The target was beta-2-microglobulin, the small subunit of class I MHC molecules, from the skate Rostroraja eglanteria. Its site was a stretch of beta sheet and adjoining loops, and the binder was an antibody Fv. Every structure and outcome here was computed, so each change in binding is a prediction rather than a measurement.

Target sequence: SPPQVVVYTYKPVVHGEKNTLLCHAKEFNPPNVELQLFEDGNVFSQANQTDLSFESNWKFKLTKFIELIPREDVEYSCHVMYMGKTSIYKLESF

Starting binder: VH: EVTLKESGPALVKPTQTLTLTCTFSGFSLSTIGEAVGWIRQPPGKALEWLANIYSDDDKYYNPSLKNRLTISKDTSKNQVVLTMTNMDPVDTATYYCARIQFRAFDVWGQGTMVTVSS VL: DIQMTQSPSSLSASVGDRVTITCLASEDIYRVLAWYQQKPGKAPKLLIYAASMLESGVPSRFSGSGSGTDYTLTISSLQPEDFATYYCQQGRNYPWTFGGGTKVEIK

Backbone model:
């Protein structure tokens, strides 16, 4: 089953103020997934990731995150590679 | 296991300052992305958000309470403290602290009832 | 401030019924919405976050949907333990705000 994904920031965005961008994936099995955070077309190569965790319903969850100062003139997204497919989830809330 | 517990006086007189302490375990406010909030509920009424504090010491307050609120943390004791000045009988409520994840309150304390009366 | 209008304020239902609760935001909240269950004398319990993400340990009969300003909590087959008051909450902007609650009672 493919992951359910949400992309958001920890705090409501205030321009010029530090925040954390997250991509949270859950309810997937098998556990082989790759999450990448992007600013427009550029990957955040230094993003942090939680350990893969296993929920009691035999499904996995994983979160990729990075501290940043959000920019108004760019688009943030999470690219999710799973079972040979790439899905793109955009940050929709500023 | 994540747990939170509120402590403080059950009875406060009008005009006094209320101090509530949230003691938690199972997470640390030294960890990036962790946060704790306070919510109250007057008897028989809806929930009202009061304040949030983040691990980086950012703080946010309900503006309807006109600078009556102060929130702080003691990371070494796993505690968050809420102070509310100039208490009034309308402030009678159950006060909850809760952990914040995904801009929601995922684990709540049991709540502490605070009555404001003469 | 973002106002959350929750409807209905109360409803009566039987075990096995499909129950739908609606939350209307005064402006787009971009799916930054949570649903809570509260039983008398108890703290609220998180059911749904991010509009549709089920919290760990919550039964699958609970589901959330919606976007923009309109959000829905659905209980597909009501159980005896589901009689409670339900609240929505937006986390899009400060101040964070809750709906007025929906009390689900036994018919």
């Amino acid at each position: 089953s493919p992951p359910q994904v949400v992309v958001y920031t920890y705090k409501p965005v205030v321009h010029g103020e530090k925040n954390t961008l997250l991509c949270h994936a859950k309810e997937f099995n098998p556990p082989n997934v790759e999450l990448q955070l992007f600013e427009d077309g550029n990957v955040f190569s230094q993003a942090n990731q939680t350990d893969l965790s296993f929920e009691s319903n035999w499904k996995f969850k994983l979160t990729k995150f990075i501290e940043l100062i959000p920019r108004e003139d760019v688009e943030y997204s999470c690219h999710v590679m799973y079972m040979g497919k790439t899905s793109i989830y955009k940050l929709e809330s500023f | 296991e994540v747990t939170l517990k509120e402590s403080g006086p059950a009875l406060v007189k009008p005009t006094q300052t209320l101090t509530l302490t949230c003691t938690f375990s199972g997470f640390s406010l030294s960890t990036i992305g962790e946060a704790v909030g306070w919510i109250r509920q007057p008897p028989g009424k809806a929930l009202e958000w009061l304040a949030n504090i983040y691990s980086d010491d950012d703080k946010y307050y309900n503006p309807s309470l006109k600078n009556r609120l102060t929130i702080s943390k003691d990371t070494s004791k796993n505690q968050v403290v809420l102070t509310m000045t100039n208490m009034d009988p309308v402030d009678t409520a159950t006060y909850y602290c809760a952990r914040i994840q995904f801009r929601a309150f995922d684990v709540w304390g049991q709540g502490t009832m605070v009555t404001v009366s003469s | 401030d973002i106002q959350m209008t929750q409807s209905p304020s109360s409803l009566s239902a039987s075990v096995g019924d499909r129950v739908t609760i609606t939350c209307l935001a005064s402006e787009d909240i971009y799916r930054v919405l949570a649903w809570y269950q509260q039983k008398p004398g108890k703290a609220p319990k998180l059911l749904i976050y991010a509009a549709s993400m089920l919290e760990s340990g919550v039964p699958s009969r609970f589901s959330g949907s919606g976007s923009g300003t309109d959000y829905t909590l659905t209980i597909s087959s009501l159980q005896p333990e589901d009689f409670a008051t339900y609240y929505c909450q937006q986390g899009r902007n400060y101040p964070w705000t809750f709906g007025g609650g929906t009390k689900v009672e036994i018919k």

Numbering runs sequentially along each chain. Binder residues are marked HC (heavy chain) or LC (light chain), and unmarked residues belong to the target. Each mutant was built on the best design so far, the incumbent, and compared with it.

## Mutant 1: HC 102

With F to H at HC position 102, the incumbent remained the better predicted binder. Phenylalanine had rested against Y8 and H24 and made a backbone hydrogen bond to Y8. Histidine touched V6 and Y8 but lost that bond and the H24 contact. Its smaller, more polar ring may have suited this aromatic patch less well.

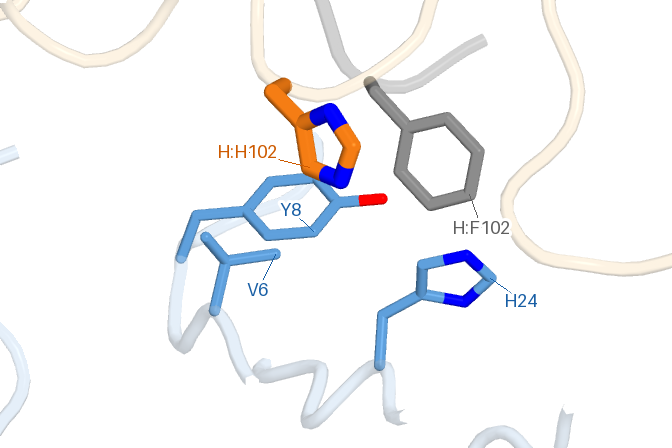
F to H at HC position 102, with the old side chain gray, the new one orange, and target V6, Y8 and H24 blue. Only one of the repeated predictions is pictured each time, with dashes for its possible hydrogen bonds; the text goes by what most predictions agree on, which may be fewer bonds.

## Mutant 2: HC 102 and LC 53

Against the incumbent, F to Y at HC position 102 with M to N at LC position 53 likely tied on predicted binding. Tyrosine kept phenylalanine's contacts, reached V6 and hydrogen-bonded to K26. Asparagine gave up methionine's packing against Q4 and K26 and only grazed V5. Gains and losses may have cancelled, and neither replacement was kept.

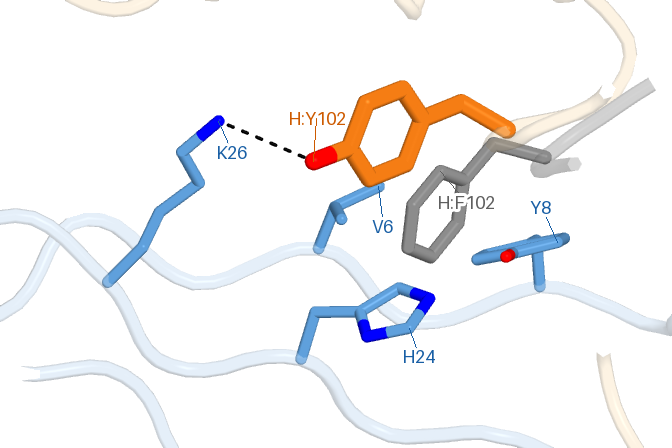
F to Y at HC position 102, beside target V6, Y8, H24 and K26.

## Mutant 3: HC 102 and LC 53

When the binder acquired F to Y at HC position 102 and M to I at LC position 53, the modelled complex was about as stable as before. Tyrosine reproduced phenylalanine's contacts, while isoleucine retained K26 and traded Q4 for V6. These conservative replacements apparently offered equivalent packing, and the incumbent stayed.

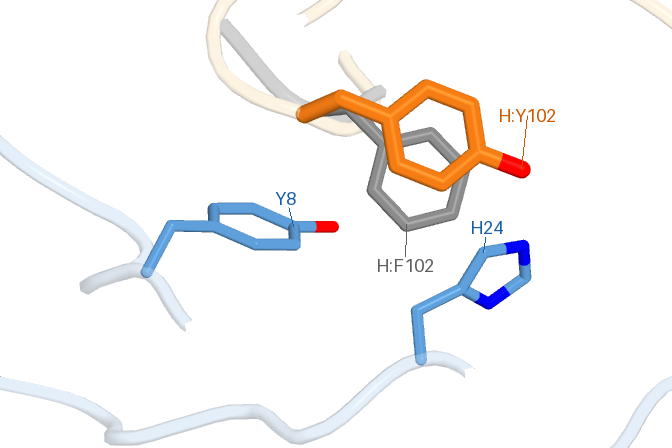
F to Y at HC position 102, beside target Y8 and H24.

## Mutant 4: HC 32

The binder was modified by I to V at HC position 32, and its predicted affinity held roughly steady. Isoleucine had brushed Y10, T20 and E67, whereas valine settled against E67. One carbon fewer seemed to matter little at so loose a contact, and isoleucine was retained.

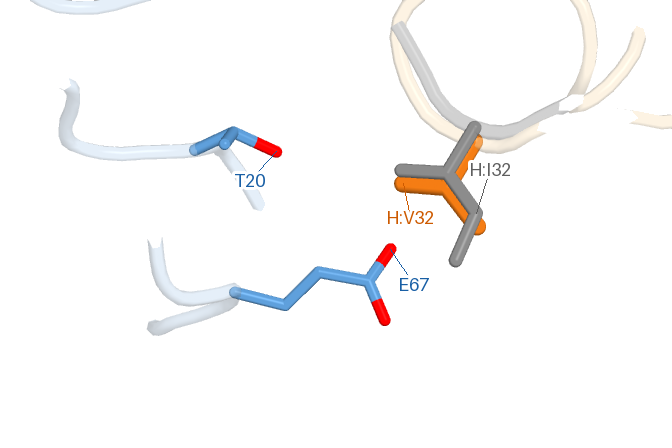
I to V at HC position 32, near target T20 and E67.

## Mutant 5: LC 53

Under M to Y at LC position 53, computed binding was worse. Tyrosine extended methionine's packing to V6 and H24 and hydrogen-bonded to the backbone of V5 and V6. Elsewhere, contacts with Y10 and K18 appeared, but some with K11, E55 and F94 vanished. Accommodating the bulky ring may have cost more than it returned.

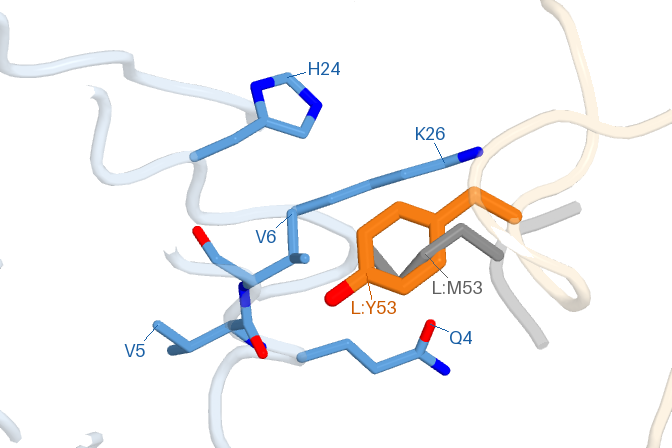
M to Y at LC position 53, among target Q4, V5, V6, H24 and K26.

## Mutant 6: HC 60 and 102

With Y to R at HC position 60 and F to Y at HC position 102, the incumbent was outperformed in predicted binding. HC Y60 had scarcely reached K11 and E17, but the positively charged arginine formed a salt bridge with E17. HC Y102 added packing against V6, though the backbone bond to Y8 lapsed. The new charge pair plausibly helped, but arginine was never tested alone. Both replacements were carried forward.

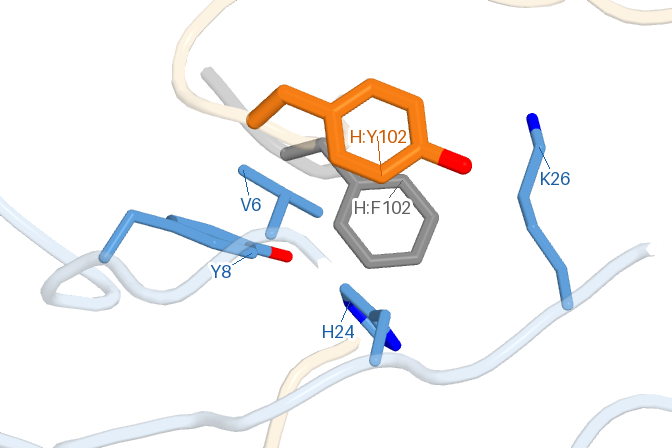
F to Y at HC position 102, with target V6, Y8, H24 and K26.

## Mutant 7: LC 31 and 91

Against the new incumbent, R to E at LC position 31 with G to I at LC position 91 likely lost on predicted binding. Arginine's faint contact with E92 disappeared, and isoleucine, like glycine, hardly touched P12. HC R103 also lost its bond to the T9 backbone. An acid near E92 or crowding where glycine had been could have been responsible.

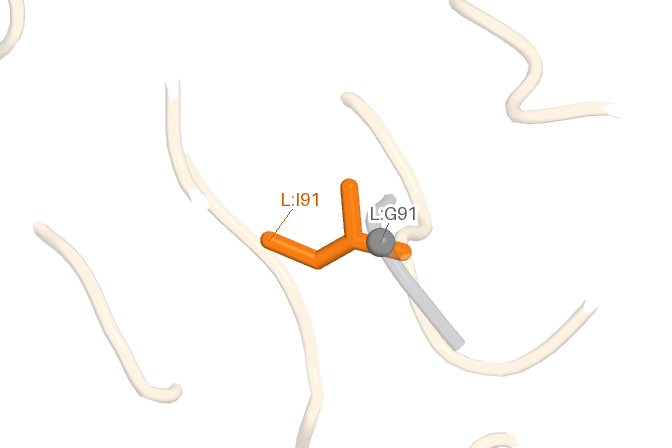
G to I at LC position 91, with no target residue near enough to draw.

## Mutant 8: LC 53

When the binder acquired M to N at LC position 53 alone, the complex was predicted to be about as stable as before. Packing against Q4 gave way to a glancing contact with V5, suggesting that methionine contributed little here. The incumbent stayed.

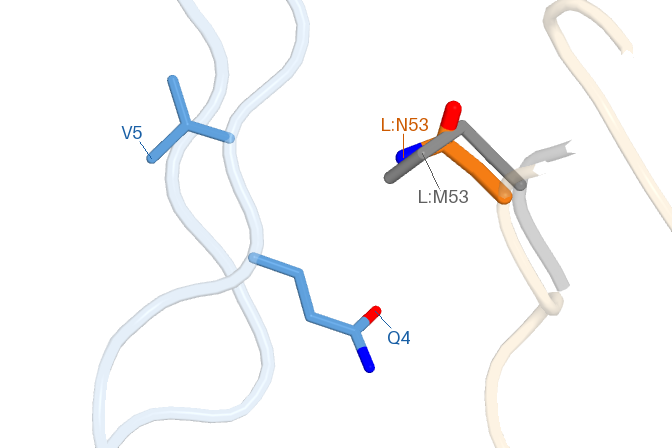
M to N at LC position 53, near target Q4 and V5.

## Mutant 9: HC 34

The binder was modified by E to M at HC position 34, and its predicted affinity rose. Both residues made the same backbone hydrogen bond from CDR-H1 to Y10, so the contacts did not explain the gain. Removing a charge may have made this surface easier to bury. Methionine was carried forward.

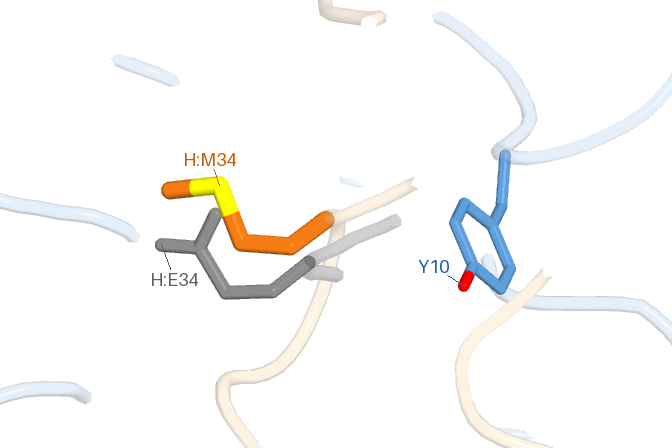
E to M at HC position 34, beside target Y10.

## Mutant 10: HC 35 and LC 53

Under A to Q at HC position 35 and M to N at LC position 53, modelled binding was better. Glutamine lay against Y10, which the short alanine had hardly reached. Asparagine turned methionine's faint contacts into a hydrogen bond to the V5 backbone. Backbone bonds also formed from HC Y102 to Y8 and from LC L54 to Q4, although HC R60 lost its salt bridge. Asparagine's earlier tie pointed toward glutamine or a joint effect. Both replacements were kept.

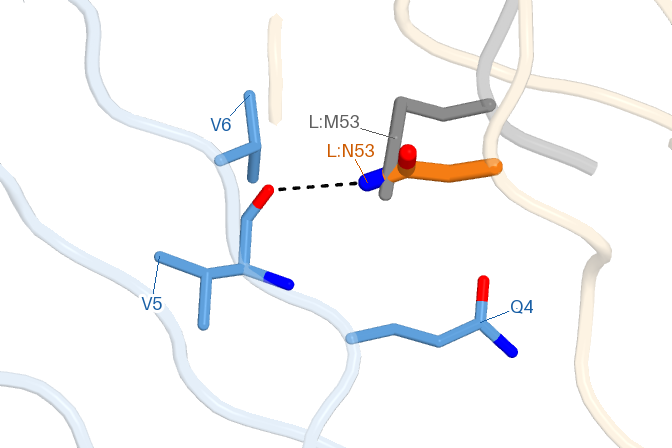
M to N at LC position 53, along target Q4, V5 and V6.

## Mutant 11: HC 54 and LC 92

Against this incumbent, Y to R at HC position 54 with R to Y at LC position 92 likely lost heavily on predicted binding. HC Y54 had packed against Y10 and K11, and LC R92 had held F94 by packing and a bond to its backbone. The mutant could not be placed reliably on the target, leaving its contacts unknown. Repulsion between the new arginine and K11 was one possible cause.

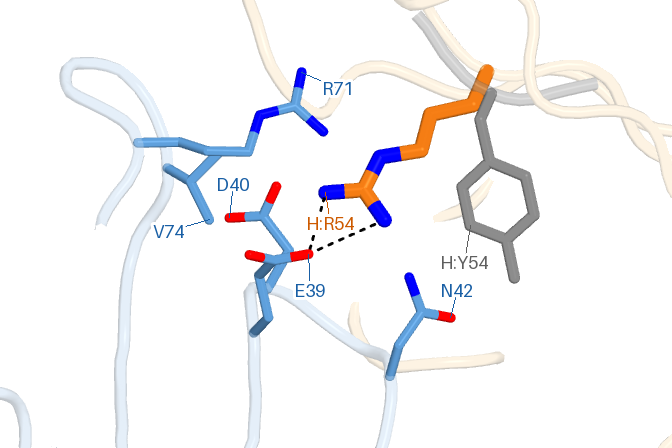
Y to R at HC position 54, with the old binder laid onto the new pose near target E39, D40, N42, R71 and V74.

## Mutant 12: LC 56 and 94

When the binder acquired S to Q at LC position 56 and Y to K at LC position 94, the modelled complex was far less stable. Glutamine exchanged serine's hydrogen bond to E27 for packing against E27 and E55 and a bond to target S56. Lysine only skimmed P12, where tyrosine had rested. Aromatic rings pair well with proline, so that loss may have mattered, though neither replacement was isolated.

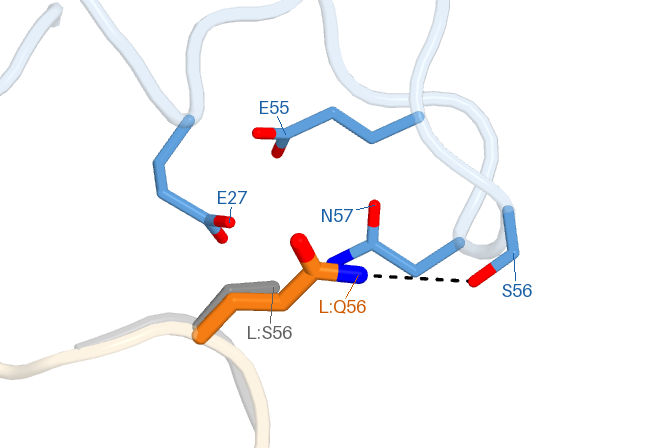
S to Q at LC position 56, near target E27, E55, S56 and N57.

## Mutant 13: LC 53

The binder was modified by N to V at LC position 53, and its expected affinity was essentially unchanged. Valine lost the bond to the V5 backbone but packed against Q4. Several hydrogen bonds elsewhere lapsed, perhaps offset by gains such as a salt bridge from LC R31 to E92. Asparagine stayed.

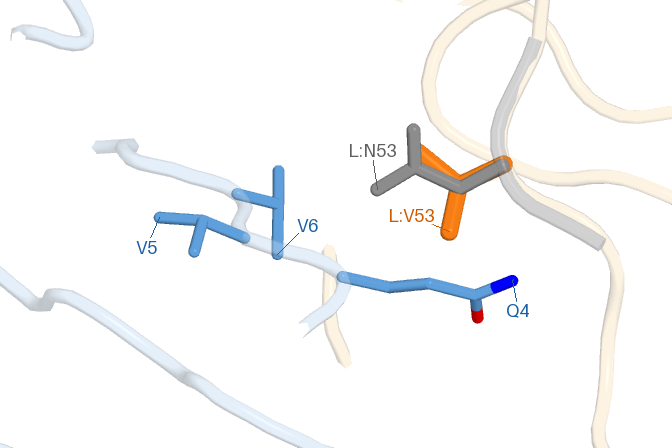
N to V at LC position 53, along target Q4, V5 and V6.

## Mutant 14: HC 35 and LC 53

Under Q to A at HC position 35 and N to I at LC position 53, predicted binding was far worse. Alanine fell short of Y10, isoleucine lost the V5 bond, and HC Y102 lost its bonds to Y8 and K26. The returning HC R60 salt bridge did not rescue the design. Since valine had been tolerated at LC 53, losing glutamine seemed the likelier cause.

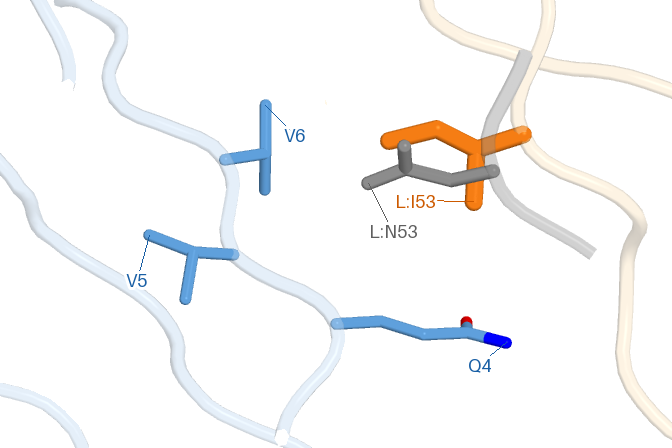
N to I at LC position 53, along target Q4, V5 and V6.

## Mutant 15: HC 34 and 102

With M to E at HC position 34 and Y to L at HC position 102, the incumbent was by far the better predicted binder. Glutamate kept the backbone bond to Y10, but neighbouring HC Q35 lost its packing there. Leucine still touched V6, Y8 and H24, without tyrosine's bonds to Y8 and K26. Restoring the charge and removing the ring may both have contributed.

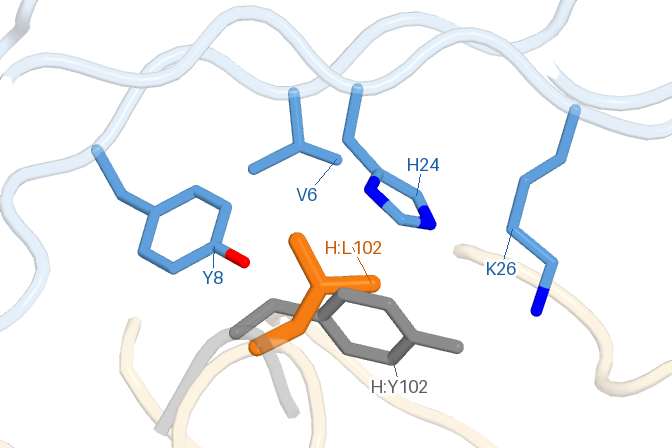
Y to L at HC position 102, beside target V6, Y8, H24 and K26.

## Mutant 16: LC 92 and 96

Against the incumbent, R to Y at LC position 92 with W to L at LC position 96 likely tied on predicted binding. Tyrosine preserved both of arginine's contacts with F94 and added S93, while neither residue at LC 96 steadily engaged the target. The pair was not kept, but its tolerance cast suspicion on HC R54 in mutant 11.

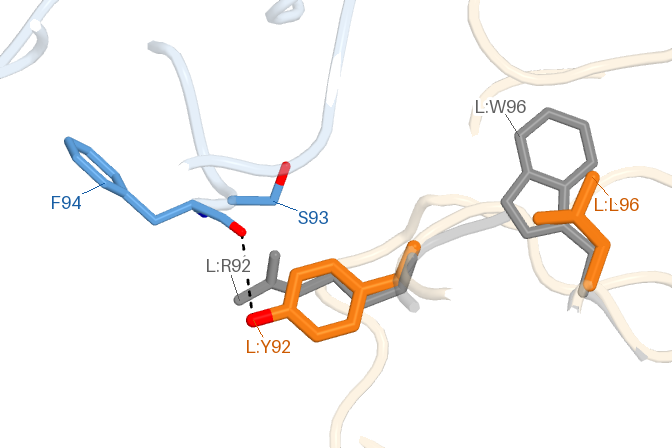
R to Y at LC position 92 and W to L at LC position 96, with target S93 and F94.

## What the predictions favored

The best design was mutant 10, predicted to bind far better than the start. It had acquired HC M34, HC Q35, HC R60, HC Y102 and LC N53.

Final binder: VH: EVTLKESGPALVKPTQTLTLTCTFSGFSLSTIGMQVGWIRQPPGKALEWLANIYSDDDKRYNPSLKNRLTISKDTSKNQVVLTMTNMDPVDTATYYCARIQYRAFDVWGQGTMVTVSS VL: DIQMTQSPSSLSASVGDRVTITCLASEDIYRVLAWYQQKPGKAPKLLIYAASNLESGVPSRFSGSGSGTDYTLTISSLQPEDFATYYCQQGRNYPWTFGGGTKVEIK

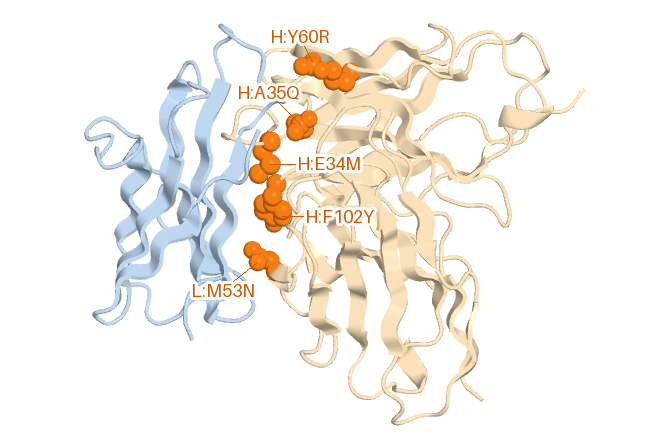
The final complex, with the target pale blue, the binder pale orange and the changed side chains as orange spheres.

The modelled interface centred on the target's stretch from V6 to P12. HC Y102 covered V6, Y8, H24 and K26, and HC R103 bonded to the backbone of T9 and K11. HC Q35 and HC Y54 packed against Y10, HC D56 and HC D58 paired their charges with K11, and LC Y94 rested on P12.

The predictions favored tyrosine or phenylalanine at HC 102 and methionine over glutamate at HC 34. On the weaker evidence of paired replacements, they also favored glutamine at HC 35 and tyrosines at HC 54 and LC 94. LC 53 accepted several modest side chains, and LC 92 accepted arginine or tyrosine. The choices to avoid were histidine at HC 102, tyrosine at LC 53 and, more tentatively, positive charges in place of the rings facing K11 and P12.